Student: The target is a cupin from Alphaproteobacteria: MASKTWQGHAFSISHSDGNGTTDGGFTGGLRAFFEYRNLGIDTATKGAYAANVIRAVPGRHAEGEWHVHELDFQMIYILQGWVIFEYEHEGEMTFRSGSAALQPPGIRHREIRHSDDLELIEITSPARFNTKVVPSPGNS

The starting design is an 89-residue minibinder: MELRELSEEDYRIIERLAEEASEEEIRAARRSFRDNFGEELPPEVTPAEVVIRLIANVFAGKDDGEAFLENLSNFESVEDAVFHLFRFI

Here is the predicted structure of the unmutated complex.
């Protein structure tokens, strides 16, 4: 039976305990310092959007590289803990519980550090996108 | 060494992903290598070797490559693997 859609998007839910959805809990990090919980949005929107809850693995941190994302939209919202990012032209920014940021397409940025208990949601469009490591922008 | 040596299973998985990849996927992987490491891989470098060099260069000097390698069997394509090599926030 085909799922009902509204303009091509399916209804989708995700519970943190995995109950009642096909989405699992957090998967082990593909980088050693983060774990990801896929919220099922990429499937429900056929790749138009993605959303993940991202949490730190306590005691692990590596200095983040300067990079850009080739995407249309990226938003983060901090659920707990804190993270420090550095952005070209904006400098260092500390985000903590309740903080949100739109990271515009192509803005050069990097992570400086995060708390052991960091947890955030990331929303992107499209769901898959290229990322490029870039040189530090220097002082501007 | 920062990244452990690839196992026979690691090679098999990478070869399967590369063999199944479209020409466009391999071109995108080569472009990613050039853009991130500043070197154009010669045309004789095989698709599997492109993926191997991406992994080696991304994790050079880092201690988190083993987690990536443990998840190799979960990637569905070269494009999928490359996306996760550069998964930064």
């Amino acid at each position: 039976m085909a799922s009902k859609t509204w303009q091509g998007h399916a209804f989708s839910i995700s519970h943190s305990d995995g109950n009642g959805t096909t989405d699992g809990g957090f998967t082990g990090g593909l980088r050693a310092f983060f774990e990801y919980r896929n919220l099922g949005i990429d499937t429900a929107t056929k790749g138009a959007y993605a959303a993940n809850v991202i949490r730190a693995v306590p005691g692990r941190h590596a200095e983040g590289e300067w990079h850009v994302h080739e995407l249309d939209f990226q938003m983060i919202y901090i659920l707990q803990g804190w993270v420090i990012f550095e952005y070209e032209h904006e400098g260092e920014m500390t985000f903590r519980s309740g903080s949100a940021a739109l990271q515009p397409p192509g803005i050069r940025h990097r992570e400086i550090r995060h708390s052991d208990d960091l947890e955030l949601i990331e929303i992107t469009s499209p769901a898959r996108f290229n990322t490029k490591v870039v040189p530090s922008p220097g002082n501007s | 060494m920062e990244l452990r040596e690839l196992s026979e299973e690691d090679y098999r998985i990478i070869e399967r992903l590369a063999e199944e990849a479209s020409e466009e996927e391999i071109r995108a992987a080569r472009r990613s290598f050039r853009d991130n490491f500043g070197e154009e891989l010669p045309p004789e470098v095989t698709p599997a070797e492109v993926v191997i060099r991406l992994i080696a260069n991304v994790f050079a000097g880092k201690d988190d490559g083993e987690a990536f390698l443990e998840n190799l069997s979960n990637f569905e394509s070269v494009e999928d693997a490359v996306f996760h090599l550069f998964r930064f926030i």

What does the site look like?

Tutor: The target's strands offer hydrophobic F34, I54 and F85, plus H67 and H109. The site also includes its G28 to F33 loop, acidic E63, E65 and E70, and the stretch from R128 to V133. All structures and outcomes here are computed, with no experimental confirmation.

Student: Binder A67 grazes target G29, and binder R87 rests on target Y36. Is the A67M, R87L mutant predicted to be a stronger or weaker binder than the reference, our best design so far?

Tutor: Neither; it is predicted to bind about equally, so the start remains the reference. The methionine meets target G29 and A32, and the leucine keeps the tyrosine contact, which apparently needs no charge.

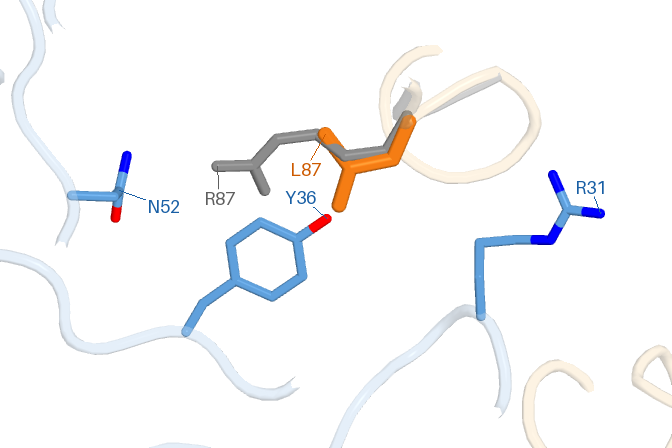
R87L beside target R31, Y36 and N52, with the old side chain gray, the new one orange and target residues blue. The close-ups each come from a single predicted structure, whose polar contacts are dashed; the description keeps to bonds found in a majority of the models.

Student: Binder F83 lies against target R128 and F129, and binder F88 against target R31, H67, T131 and V133. Does the F83Q, F88Y mutant lose or gain predicted affinity?

Tutor: It loses a great deal, and has no reliable pose. Glutamine may sacrifice hydrophobic packing, or tyrosine's hydroxyl may fit poorly; the effects cannot be separated.

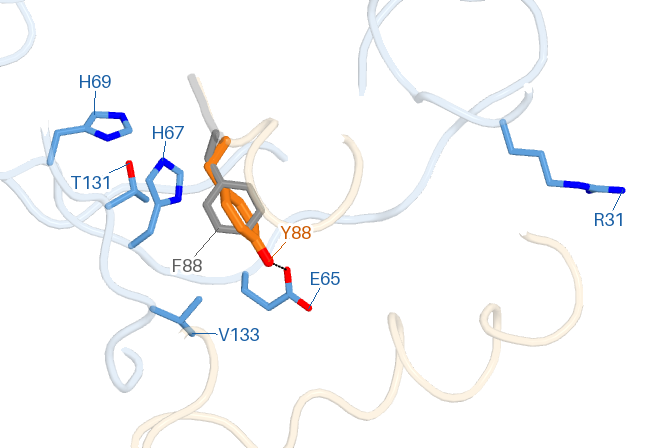
F88Y with target R31, H67, T131 and V133.

Student: Binder D64 forms a salt bridge with target R31. Would D64E, with F83Y at the contact with target R128 and F129, be a step backward?

Tutor: Yes, predicted binding worsens. No dependable structure shows why, though both replacements add length, so space may be limited.

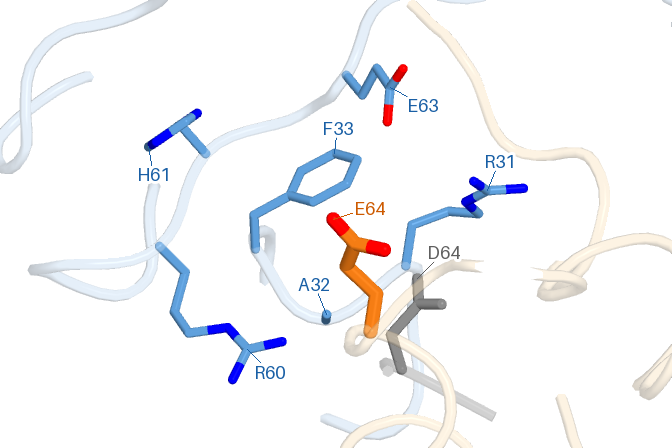
D64E near target R31, A32 and E63.

Student: Binder F86 touches target T131 and V133. Binder I89 nestles against target F34, I54 and F85, its backbone hydrogen-bonded to target H67 and H109. Would F86H with I89Q be a gain or a loss?

Tutor: A large predicted loss, with the placement uncertain. Both put polar groups at hydrophobic contacts, which is a plausible cause.

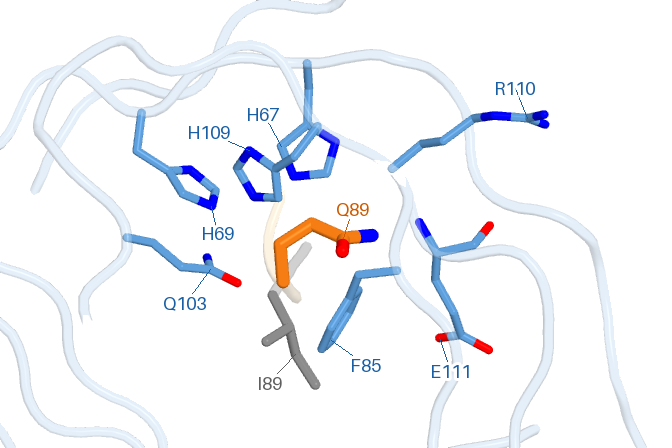
I89Q among target H67, F85 and H109.

Student: Binder N71 touches target L30, D80 pairs with target R128, L85 grazes target R31, and F88 meets target R31, H67, T131 and V133. Do N71S, D80E, L85I and F88Y make a stronger or weaker binder?

Tutor: A weaker one, by prediction. Without a trustworthy pose, no single replacement can be blamed.

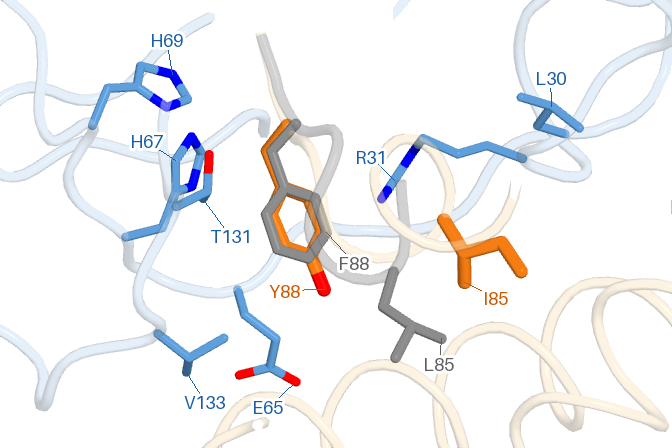
F88Y and L85I with target L30, R31, H67 and V133.

Student: The binder's own R31 and N74 have no steady target contact. Does the R31K, N74K mutant lose or gain affinity?

Tutor: It gains predicted affinity and becomes the reference. Binder K31, on helix 2, forms a salt bridge with target E70, while K74 brushes target G28. The new charge pair may explain this, though neither replacement is tested alone.

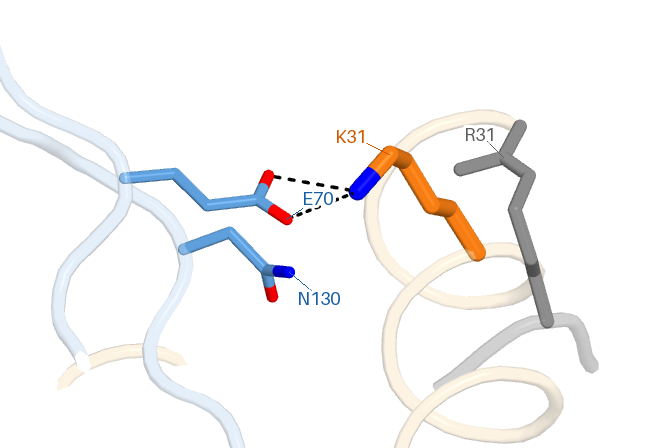
Binder R31K with target E70 and N130.

Student: Binder V58 grazes target R31, and A67 now sits against target A32. Would V58Y with A67H be a step backward?

Tutor: Yes, predicted binding worsens sharply. The larger side chains may be hard to accommodate in this particular sequence, but there is no reliable pose to check.

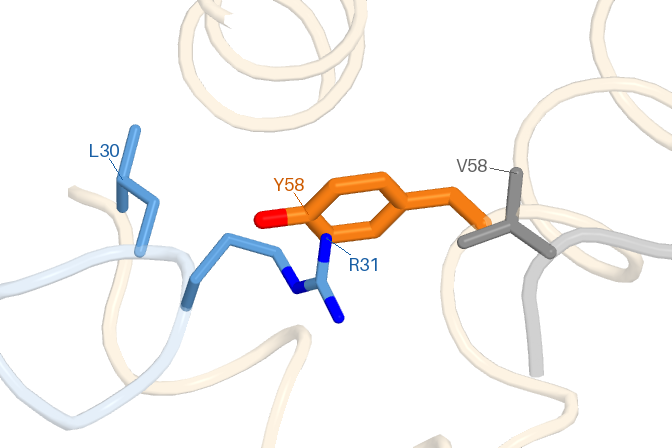
V58Y laid onto the earlier design's pose, near target L30 and R31.

Student: Binder K31 pairs with target E70, and D64 with target R31. Binder N36 hydrogen-bonds to the backbone of target T131 and V133, and F83 meets target R128 and F129. Would K31R, N36R, D64G and F83Y be a gain or a loss?

Tutor: A large predicted loss, with no clear placement. Disturbing salt bridges and backbone hydrogen bonds together may be too costly.

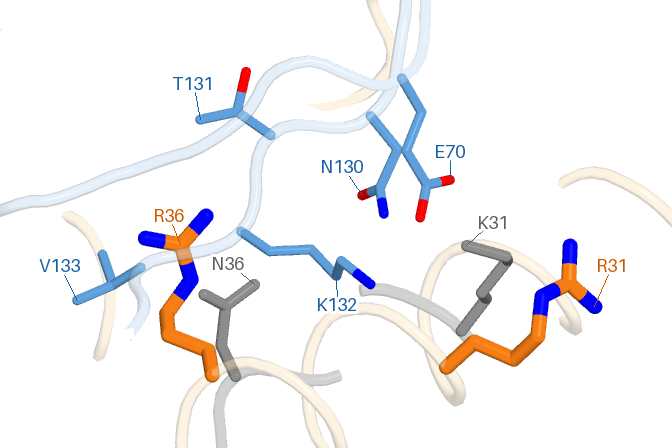
N36R and K31R laid onto the earlier design's pose, near target E70, T131 and V133.

Student: Binder S32 skims target N130, and F88 rests on target H67 and V133. Is the S32Q, F88L mutant stronger or weaker?

Tutor: Neither; predicted binding is about equal, and the reference stays. The glutamine settles against target N130, the leucine keeps target H67 but not V133, and binder K62 reaches target E63. A ring at binder position 88 seems dispensable, at least in this pairing.

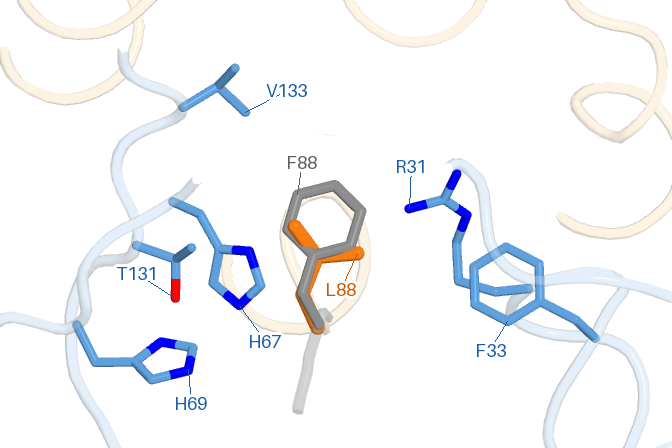
F88L with target H67, H69 and V133.

Student: Binder V58 grazes target R31, A67 touches target A32, F75 leans on target L30, and L85's backbone hydrogen-bonds to target R31. Does the V58Y, A67H, F75A, L85I mutant lose or gain affinity?

Tutor: It gains greatly in predicted affinity and becomes the reference. Binder Y58 hydrogen-bonds to target E63 and E65. Binder H67 bonds to target G29's backbone and lies against target R31 and A32. Binder I85 keeps the backbone bond. Binder A75 and N71 only brush target L30, while F68 now meets target L30 and R31, and K62 meets target E63.

V58Y and A67H fare badly as a pair, so their effect depends on F75A, L85I or both. Perhaps the smaller residue at 75 lets helix 4 settle differently against the target loop.

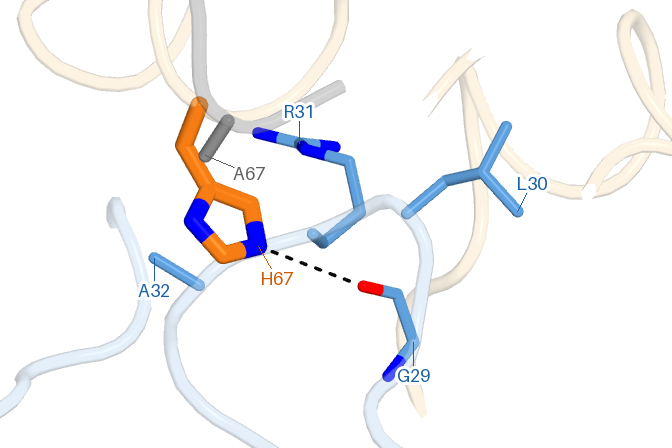
A67H beside target G29, L30, R31 and A32.

Student: Binder D64 now pairs with target R31 and bonds to target A32's backbone, while N71 skims target G29 and L30. Would D64E with N71D be a step backward?

Tutor: Yes, predicted binding worsens. Binder E64 keeps the salt bridge and touches target F33 but loses the backbone bond, and D71 rests on target L30. The bonds from binder Y58 to target E63 and binder H67 to target G29 also disappear. Charge alone may not suffice at 64, though N71D could contribute.

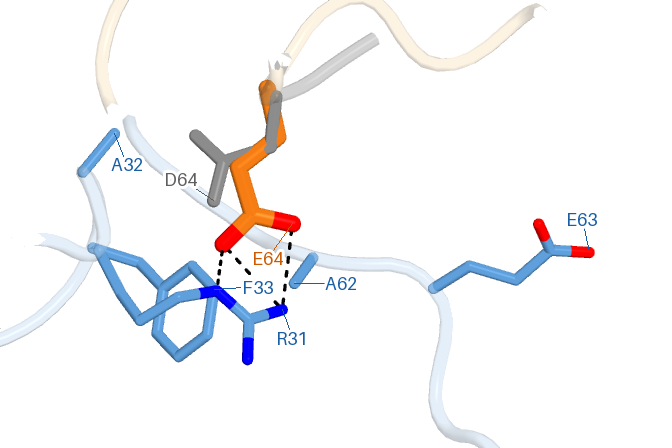
D64E with target R31, A32 and F33.

Student: Binder F59 and F68 both touch target R31, with F68 also on target L30. Binder I85's backbone bonds to target R31, and R87 meets target Y36 and pairs with target E122. Would F59Y, F68I, I85V and R87I be a gain or a loss?

Tutor: A large predicted loss, without a dependable pose. Reduced packing around the target loop and removal of the salt bridge are possible causes.

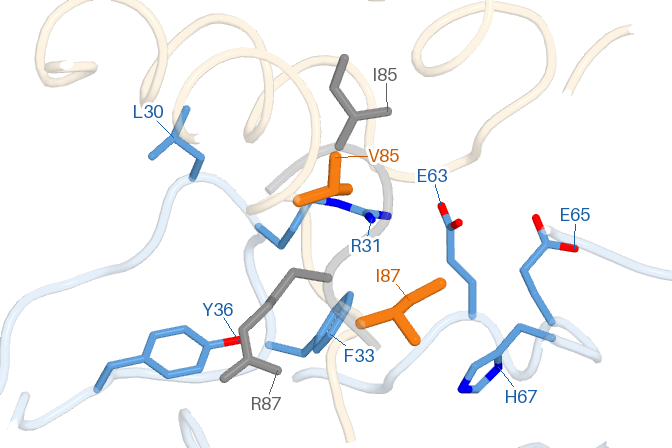
R87I and I85V laid onto the earlier design's pose, near target L30, R31 and Y36.

Student: Binder D35 bonds to target N130 and touches target K132, and N36 bonds to the backbone of target T131 and V133. Binder H84 rests on target L30, and I85 bonds to target R31. Do D35W, N36Y, H84W and I85F make a stronger or weaker binder?

Tutor: A much weaker one, by prediction. Binder W84 spreads over target G29, L30 and Y36, and position 85 keeps its backbone bond. But binder W35 only grazes the target, binder Y36 touches target V133 without bonding, and the salt bridge to target E70 goes. Added bulk apparently cannot replace helix 2's polar contacts.

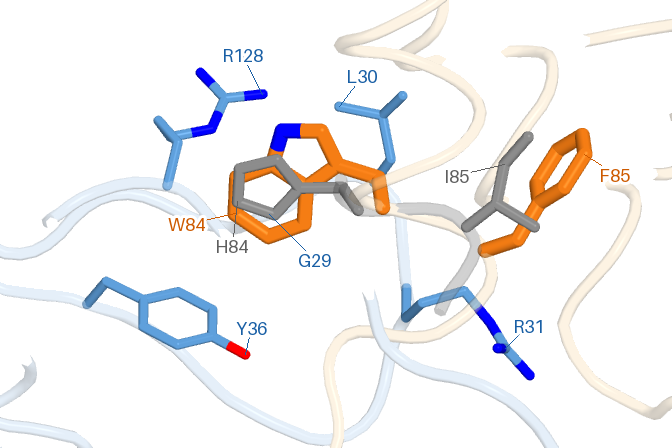
H84W and I85F with target G29, L30, R31 and Y36.

Student: Binder K31 pairs with target E70, binder H67 bonds to target G29, and I85 to target R31. Binder F88 lies on target E65 and H67, its backbone bonded to target H69. Does the K31R, H67A, I85L, F88P mutant lose or gain affinity?

Tutor: It loses much predicted affinity. The backbone bonds at binder 85 and 88 survive, but the arginine finds no steady partner, the alanine merely brushes target L30 and A32, and the proline lacks the ring's packing. Those side-chain losses probably add up.

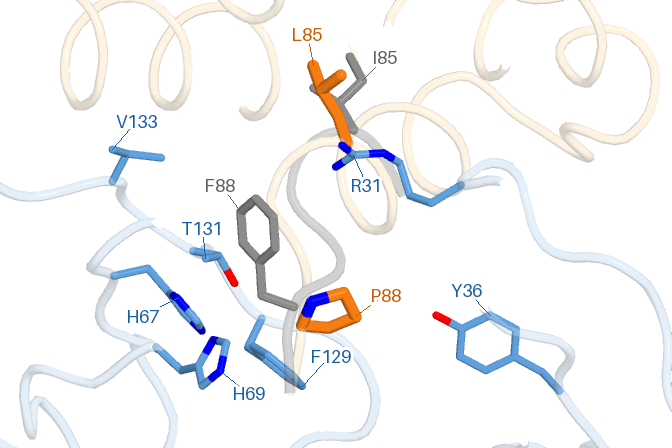
F88P and I85L with target R31, H67 and H69.

Student: Binder N36 bonds to target T131 and V133, N71 skims target G29 and L30, D80 pairs with target R128, and I85 bonds to target R31. Would N36Y, N71S, D80P and I85Y be a step backward?

Tutor: Yes, predicted binding worsens greatly, leaving the placement uncertain. Proline removes a charge and may distort helix 5, though the other replacements could matter too.

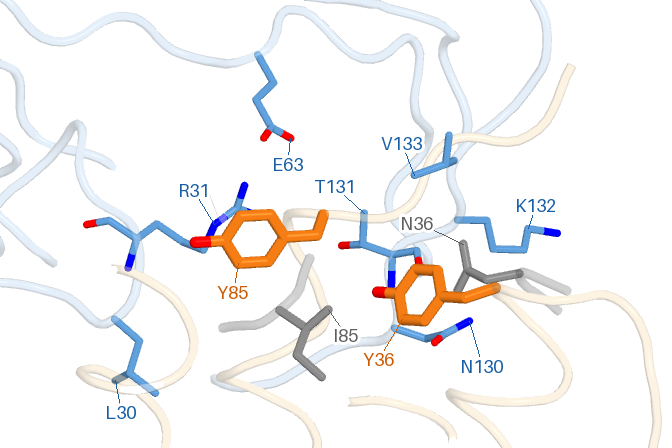
N36Y and I85Y laid onto the earlier design's pose, near target R31, T131 and V133.

Student: Binder K62, D64 and R87 form salt bridges with target E65, R31 and E122 respectively, and K74 bonds to target G28's backbone. Would K62Y, D64Y, K74Q and R87L be a gain or a loss?

Tutor: A large predicted loss, with no reliable pose. Removing so much complementary charge is a likely reason, although R87L is tolerated alongside A67M in the starting design.

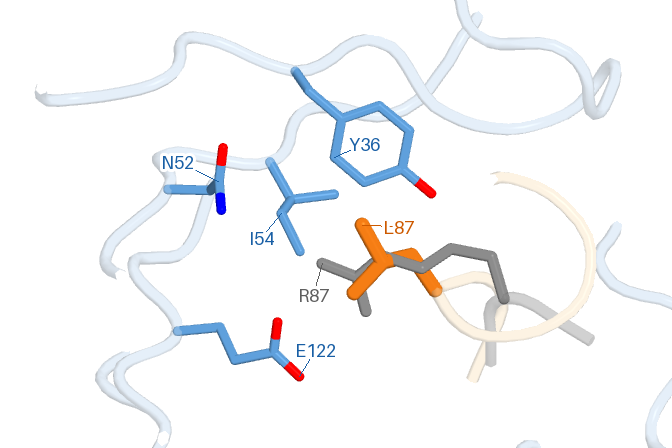
R87L laid onto the earlier design's pose, near target Y36, I54 and E122.

Student: Which design is best overall?

Tutor: The one carrying R31K, V58Y, A67H, N74K, F75A and L85I, predicted to bind far better than the start: MELRELSEEDYRIIERLAEEASEEEIRAARKSFRDNFGEELPPEVTPAEVVIRLIANYFAGKDDGEHFLENLSKAESVEDAVFHIFRFI

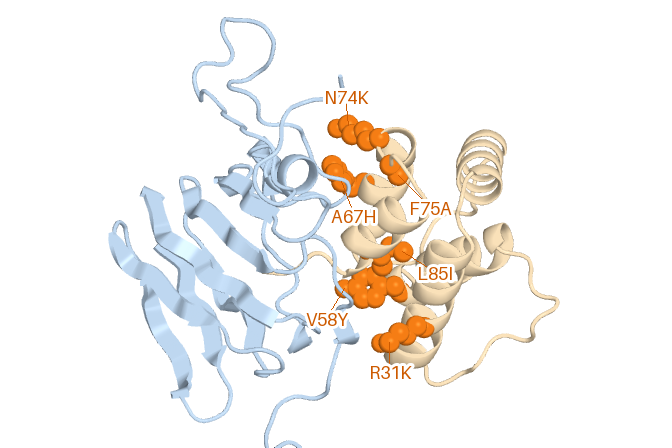
The final complex, with the target pale blue, the binder pale orange and side chains that differ from the start as orange spheres.

Student: What does this target want from a binder?

Tutor: The predictions favor hydrophobic anchors supported by well-placed polar contacts, though replacements come in groups, so individual roles are inferred. Binder I89 sits against target F34, I54, F85 and L120, binder F83 against target R128 and F129, and F86 against target T131 and V133. Position 88 takes phenylalanine, with leucine tolerated in one mutant.

Along target G28 to A32, they favor binder F59 and F68 for packing, a short acid at 64, and hydrogen bonds from H67 and K74. Binder Y58 supplies a hydroxyl to target E63 and E65, but it and binder H67 are favored only in the company of A75 and I85. Binder N36 supplies an amide to the target backbone, while binder K31, K62, D80 and R87 complement target E70, E65, R128 and E122 respectively.

The predictions disfavor combinations that make the anchors polar, lengthen D64, put bulky residues at 35 and 36, introduce proline near the C-terminus, or strip away several salt bridges.